The target, a DUF5666 domain-containing protein from Pseudomonadota: MNFSYLYKPLPLFITLTLGVIVNPATGHHGFSNHFDPNQETSIEGTVTQYEFRNPHVLIHIDVINLQGNTEKWLIESAAVTTFYREGGLSQDSLKPGDFIIVRGHPSRHGAPEMRLNWIRFPNGDEMQRGSPVLEVPFL

The starting binder, a 116-residue nanobody: EVQLVESGGGLVQAGGSLRLFCAASGFEVRFWDMAWLRQAPGKRREWVALISSNGNIKYADSVKDRFTISRDNAKNTVSLQMNSLKPEDTAIYFCARVLLNNQFLWGQGTQVTVSS

This is the structural model for those sequences.
Amino acid sequence: MNFSYLYKPLPLFITLTLGVIVNPATGHHGFSNHFDPNQETSIEGTVTQYEFRNPHVLIHIDVINLQGNTEKWLIESAAVTTFYREGGLSQDSLKPGDFIIVRGHPSRHGAPEMRLNWIRFPNGDEMQRGSPVLEVPFL
Amino acid sequence: EVQLVESGGGLVQAGGSLRLFCAASGFEVRFWDMAWLRQAPGKRREWVALISSNGNIKYADSVKDRFTISRDNAKNTVSLQMNSLKPEDTAIYFCARVLLNNQFLWGQGTQVTVSS
Repeated sequence: MNFSYLYKPLPLFITLTLGVIVNPATGHHGFSNHFDPNQETSIEGTVTQYEFRNPHVLIHIDVINLQGNTEKWLIESAAVTTFYREGGLSQDSLKPGDFIIVRGHPSRHGAPEMRLNWIRFPNGDEMQRGSPVLEVPFL
Repeated sequence: EVQLVESGGGLVQAGGSLRLFCAASGFEVRFWDMAWLRQAPGKRREWVALISSNGNIKYADSVKDRFTISRDNAKNTVSLQMNSLKPEDTAIYFCARVLLNNQFLWGQGTQVTVSS
């Protein structure tokens, strides 16, 4: 481990993660109910599955955490019909093995899930979908 | 390898100025929220300044109007200009990449000592 790599978690409230049955309908579960609209963060990882279909485009990525372990993340985006209307993601935008950086709203409950606002593709292209949110870390 | 290397610390008289530099490697600073934090002896680490990937900036109240955070995407660096330094600003200053859940990737820090 490099000396520049220091980890300091805040004292944490224990999140009781309710066993939410993931709805197969895959709609975002009301943006404000599941994702925190006041927080925005960046993560990076390798795409494992790309689902370009209604009701939501979903990007599955493997993220290596600070302990060196793989976390499986789900990045939720808009419906395919939104992208047909406004542009951005298409069926060909991503494939398994792609390394990406994404920014978006994290889960309110600490689940490894994000509502997509921005993405950097493997070729260096970028796509912005939402208005930026000011982030201030809890300190 | 992701690395953050701070520099520019030192000893300075109260009322003086210092500029800290943070060189990042293994990632591009423009995609990440970057911060300066500090830790004085016997105290917990506290945030000082943040610059978001979108360019939004926030300061701790104790340093507002005295400190300026900036980012140079071409050089892949983050800087902290510290003016009107006080003995209370004495600390190790850390550059950090902000992660989820109030987690950070830290540099090793650079000592700033403000003498009266």

The site combined target strands carrying charged and nonpolar side chains with nearby loops and a largely hydrophobic C-terminal tail. The binder's CDR1 lay against the strands, CDR2 reached target R103 and the tail, and CDR3 touched target E44, L66, W73 and L139, among others. Residues are numbered sequentially along each chain, not by an antibody scheme.

Nothing was assayed: all structures and effects on binding were predicted by a model. Each design was compared with the best one so far, called the incumbent.

## Design 1: F104L

Binder F104, in CDR3, rested against L139 at the target's C-terminus. As a variant of the starting binder, F104L was predicted to bind more weakly, and it was dropped. The leucine found no steady partner, the pose shifted, and binder L100 lost target P106. The smaller side chain may have lacked the ring's reach.

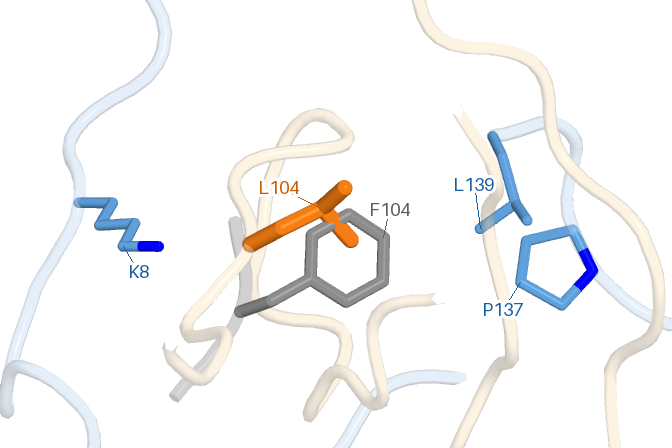
F104L near target K8, P137 and L139, with the old side chain gray, the new one orange and target residues blue. The close-ups each come from a single predicted structure, whose polar contacts are dashed; the discussion ignores those that don't recur across predictions.

## Design 2: L100F

Binder L100, also in CDR3, touched target T41, W73 and P106. The modeled complex suggested that L100F tightened binding, and it became the incumbent. In a shifted pose, the phenylalanine kept W73 and P106 and exchanged T41 for G110, while binder L105 left target L66. The ring probably fitted this largely nonpolar patch better, though not necessarily because of its size.

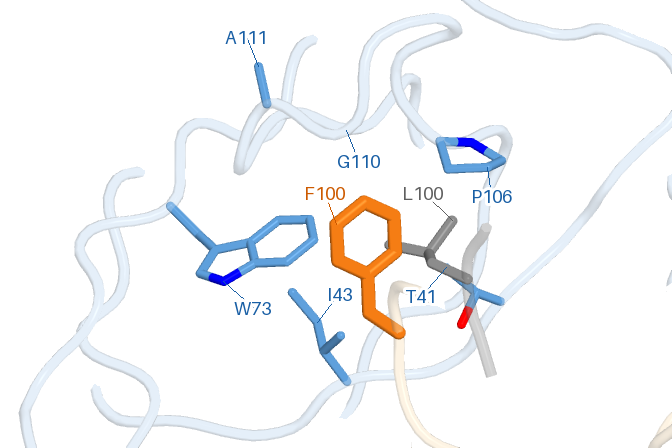
L100F with target T41, W73, P106 and G110.

## Design 3: F31Y

In CDR1, F31 lay against target I101, W118 and R120, and its backbone hydrogen-bonded to S42. Following F31Y, the complex was predicted to be about equally stable, so F31 stayed. Tyrosine preserved those contacts and added hydrogen bonds to target R120 and E126. These may only have repaid the cost of taking polar groups out of water.

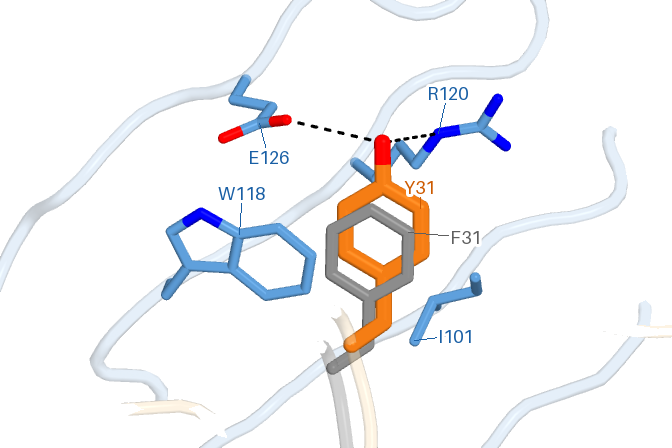
F31Y with target I101, W118, R120 and E126.

## Design 4: E28G

Binder E28, in CDR1, formed a salt bridge with target R120. With E28G engineered in, the nanobody was expected to be a far looser partner, and the mutation was rejected. The model could not place the binder reliably. Loss of the charge pair and the extra backbone freedom of glycine were both plausible causes.

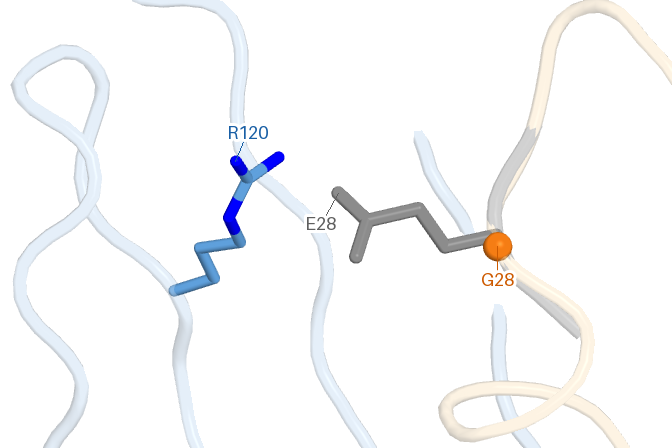
E28G laid onto the earlier design's pose, with target R120.

## Design 5: F104V

In the incumbent's pose, binder F104 now touched target L6. F104V was computed to be unfavorable for binding and was discarded. The binder moved, and valine only grazed target L66. As with leucine, a smaller aliphatic group seemed unable to replace the ring, although the ring's own partner varied between poses.

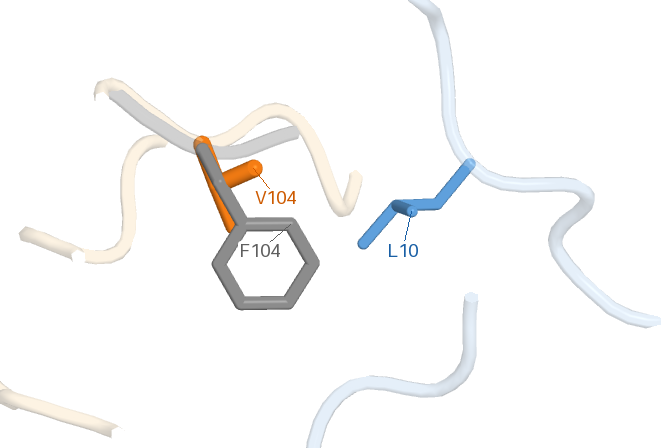
F104V with target L10, the old binder laid onto the new pose.

## Design 6: S53A

Binder S53, in CDR2, hydrogen-bonded to target R103. The S53A variant was a stronger predicted binder and became the incumbent, carrying L100F with it. Alanine packed against R103, and in the adjusted pose binder L105 regained target L66. The hydroxyl may have been dispensable because R103 already paired with binder D33, and an arginine also offers surface for a methyl group to lie on.

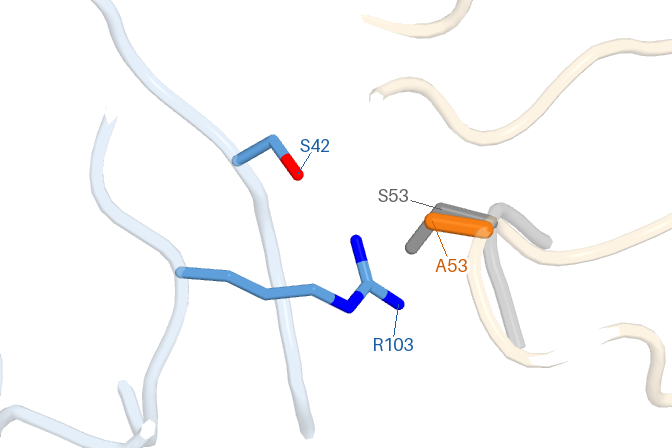
S53A with target S42 and R103.

## Design 7: N102K

Binder N102, in CDR3, made only glancing contact with target L10. Modeling suggested that N102K left binding essentially unchanged, and the incumbent stood. The pose shifted and lysine reached target L139, but a flexible chain touching the end of a tail probably added little.

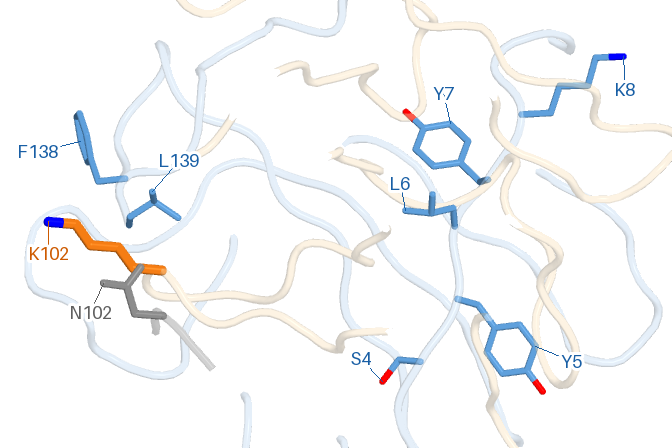
N102K with target S4 through K8, F138 and L139.

## Design 8: F100P

Binder F100 contacted target T41, W73, P106 and G110. Following F100P, the modeled complex was more stable, and this design, retaining S53A, became the incumbent. Proline sat against target I43 and W73 in a shifted pose, while neighboring binder N101 gained packing and a hydrogen bond to the backbone of target G110. Proline restricts the backbone and may have held CDR3 in a suitable shape. Since both phenylalanine and proline improved on their predecessors, fit seemed to matter more than bulk.

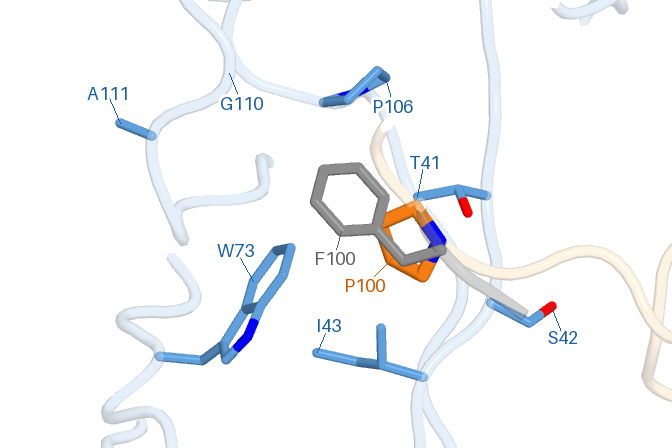
F100P with target T41, I43, W73, P106 and G110.

## Design 9: N101F

Binder N101 lay against target G110 and hydrogen-bonded to its backbone. With N101F built in, the nanobody was expected to be about as tight a partner, so N101 remained. The ring lost that bond but touched target W73, P106, G110 and A111. As the pose moved, binder L50 reached target L139, and binder N54 and N56 hydrogen-bonded to the backbone of target V133 and L134, respectively. The gains and the loss may have offset one another.

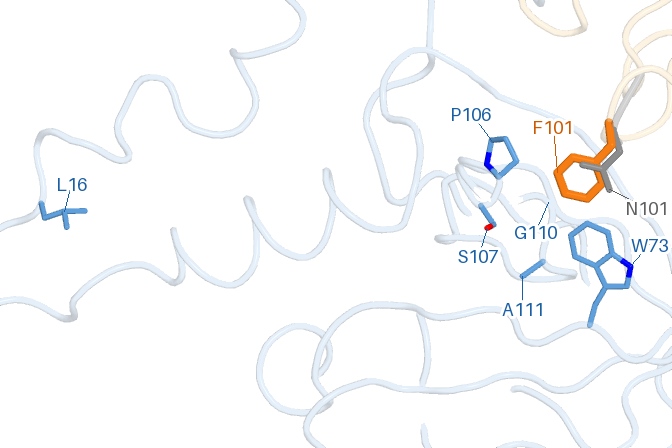
N101F with target W73, P106, G110 and A111.

## Design 10: F31S

Binder F31 still held its ring against target I101, W118 and R120 and its backbone against S42. F31S was predicted to be strongly unfavorable for binding and was rejected. Serine hydrogen-bonded to target E44 and touched I101 in a rearranged interface. New hydrogen bonds formed elsewhere, but binder E28 and R30 lost their salt bridges to target R120 and E126, and binder A53 left target R103. The ring had probably anchored CDR1 and kept those charges aligned.

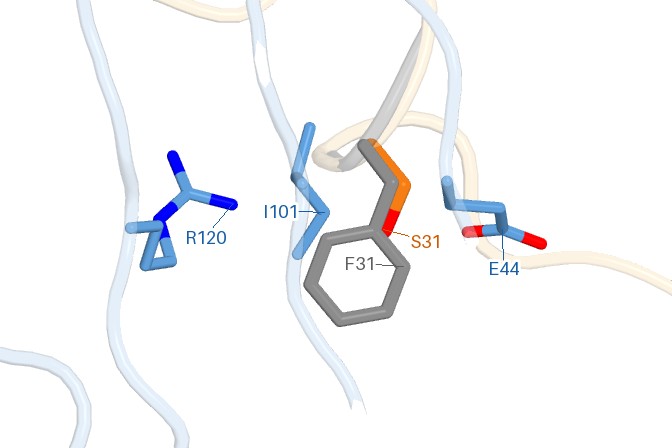
F31S with target E44, I101 and R120, the old binder laid onto the new pose.

## Design 11: S52T

Binder S52, in CDR2, touched L134 in the target's tail. The S52T variant was predicted to be an equally effective binder and was not kept. Threonine met target V136 instead, and with the shift binder N54 lost target P132. The added methyl apparently redistributed tail contacts without improving them.

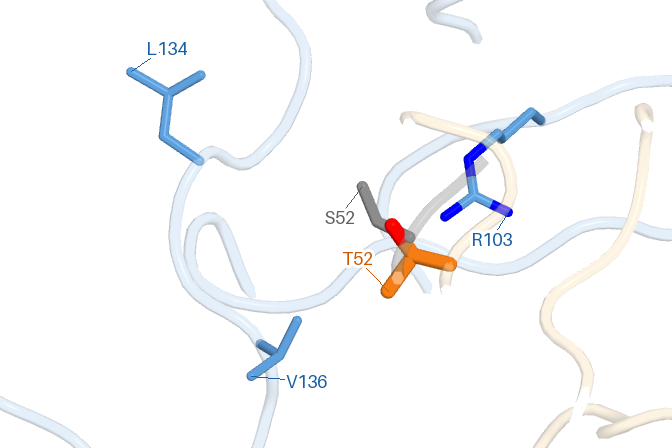
S52T with target R103, L134 and V136.

## Design 12: N102K

With P100 now in the loop, binder N102 rested on target P137. The modeled complex suggested that N102K made no appreciable difference to binding in this background either, and it was set aside. Lysine lay against target F138 in a shifted pose, seemingly trading one tail contact for an equivalent one.

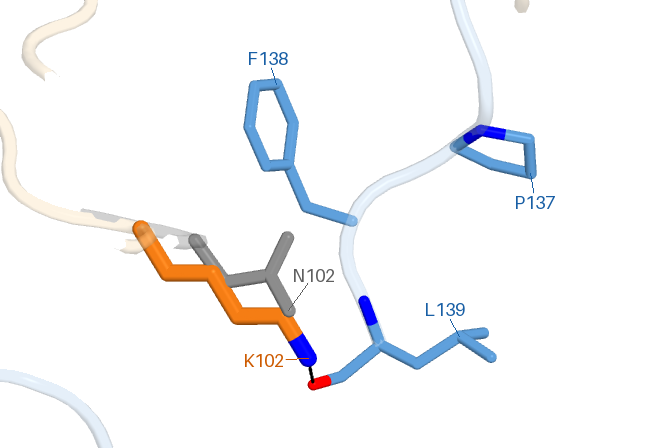
N102K with target P137, F138 and L139.

## Design 13: F31R

This mutation replaced the binder ring that covered target I101, W118 and R120. Following F31R, the complex was computed to be far less stable, and F31 was retained. No dependable pose emerged. Arginine probably matched the nonpolar surface poorly and may have been repelled by R120, so length alone did not appear to substitute for an aromatic ring.

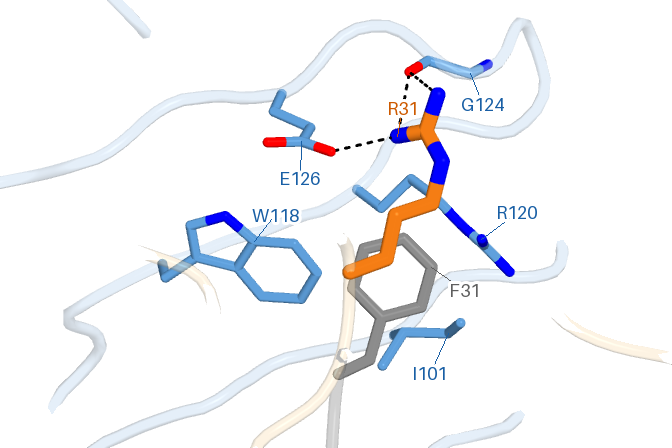
F31R with target I101, W118, R120 and E126.

## Design 14: N56R

Binder N56, in CDR2, leaned on target L134. With N56R introduced, the target was predicted to find the nanobody much the same partner, and the incumbent stayed. Arginine also touched L134, and its charge gained no salt bridge, which may explain the indifference.

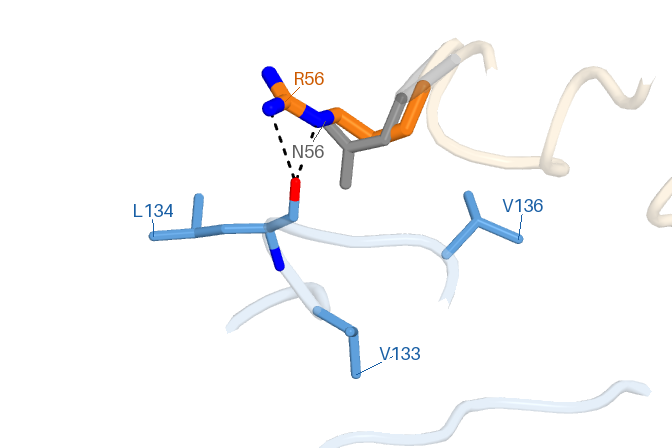
N56R with target V133, L134 and V136.

## Design 15: N102D

Binder N102 still contacted target P137. N102D was computed to be neutral for binding and was not adopted. Aspartate only brushed target F138, while the shifted pose let binder N56 hydrogen-bond to the backbone of target L134. With either charge tolerated, position 102 probably contributed little.

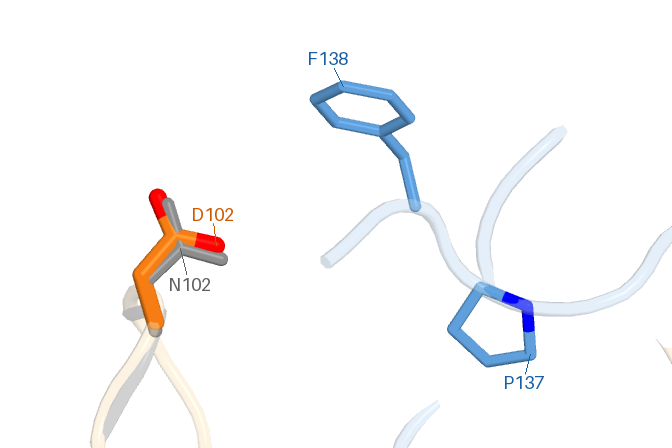
N102D with target P137 and F138.

## Design 16: L99I

Binder L99, in CDR3, packed against L66 in a target loop. As a variant of the incumbent, L99I was predicted to bind about equally well, so leucine stayed. Isoleucine kept the contact, the pose shifted, and binder N56 again bonded to the backbone of target L134. Either isomer seemed to supply enough nonpolar surface.

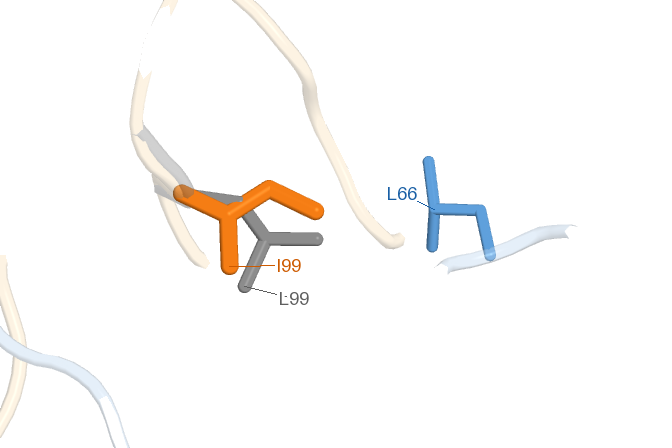
L99I with target L66.

## The best design

The overall best was design 8, which differed from the start by S53A+L100P, the proline having arrived by way of phenylalanine. It was predicted to bind far better than the starting nanobody, and its interface was modeled with confidence.

Its sequence: EVQLVESGGGLVQAGGSLRLFCAASGFEVRFWDMAWLRQAPGKRREWVALISANGNIKYADSVKDRFTISRDNAKNTVSLQMNSLKPEDTAIYFCARVLPNNQFLWGQGTQVTVSS

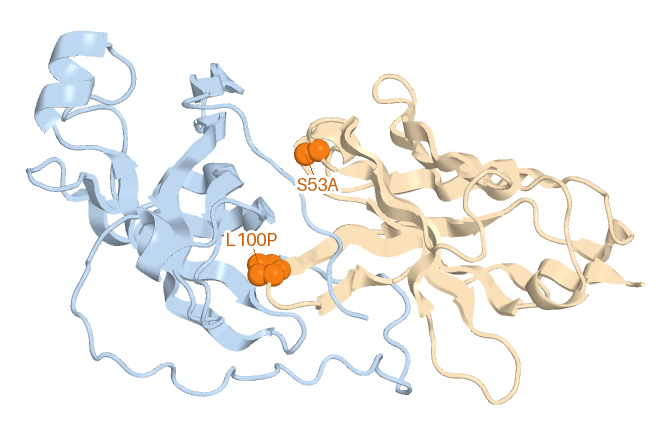
The final complex, with the target pale blue, the binder pale orange and the side chains of S53A+L100P as orange spheres.

## What the target wanted

The predictions favored an aromatic ring at binder position 31, phenylalanine or tyrosine, over target I101, W118 and R120, together with glutamate at 28 facing R120. Binder R30, D33 and R97 paired with target E126, R103 and E44, respectively, and binder W32 covered target S42 through E44, although none of these was tested by mutation.

The modeled gains came from a small nonpolar alanine at binder position 53, against target R103, and proline at 100, against target I43 and W73. Binder position 104 did best with phenylalanine, which ended beside target L139. Binder positions 52, 56, 99, 101 and 102 tolerated the substitutions tried without clear benefit, even when new contacts appeared.

Above all, the predictions argued against serine or arginine at binder position 31 and glycine at 28, and less strongly against a smaller aliphatic side chain at 104.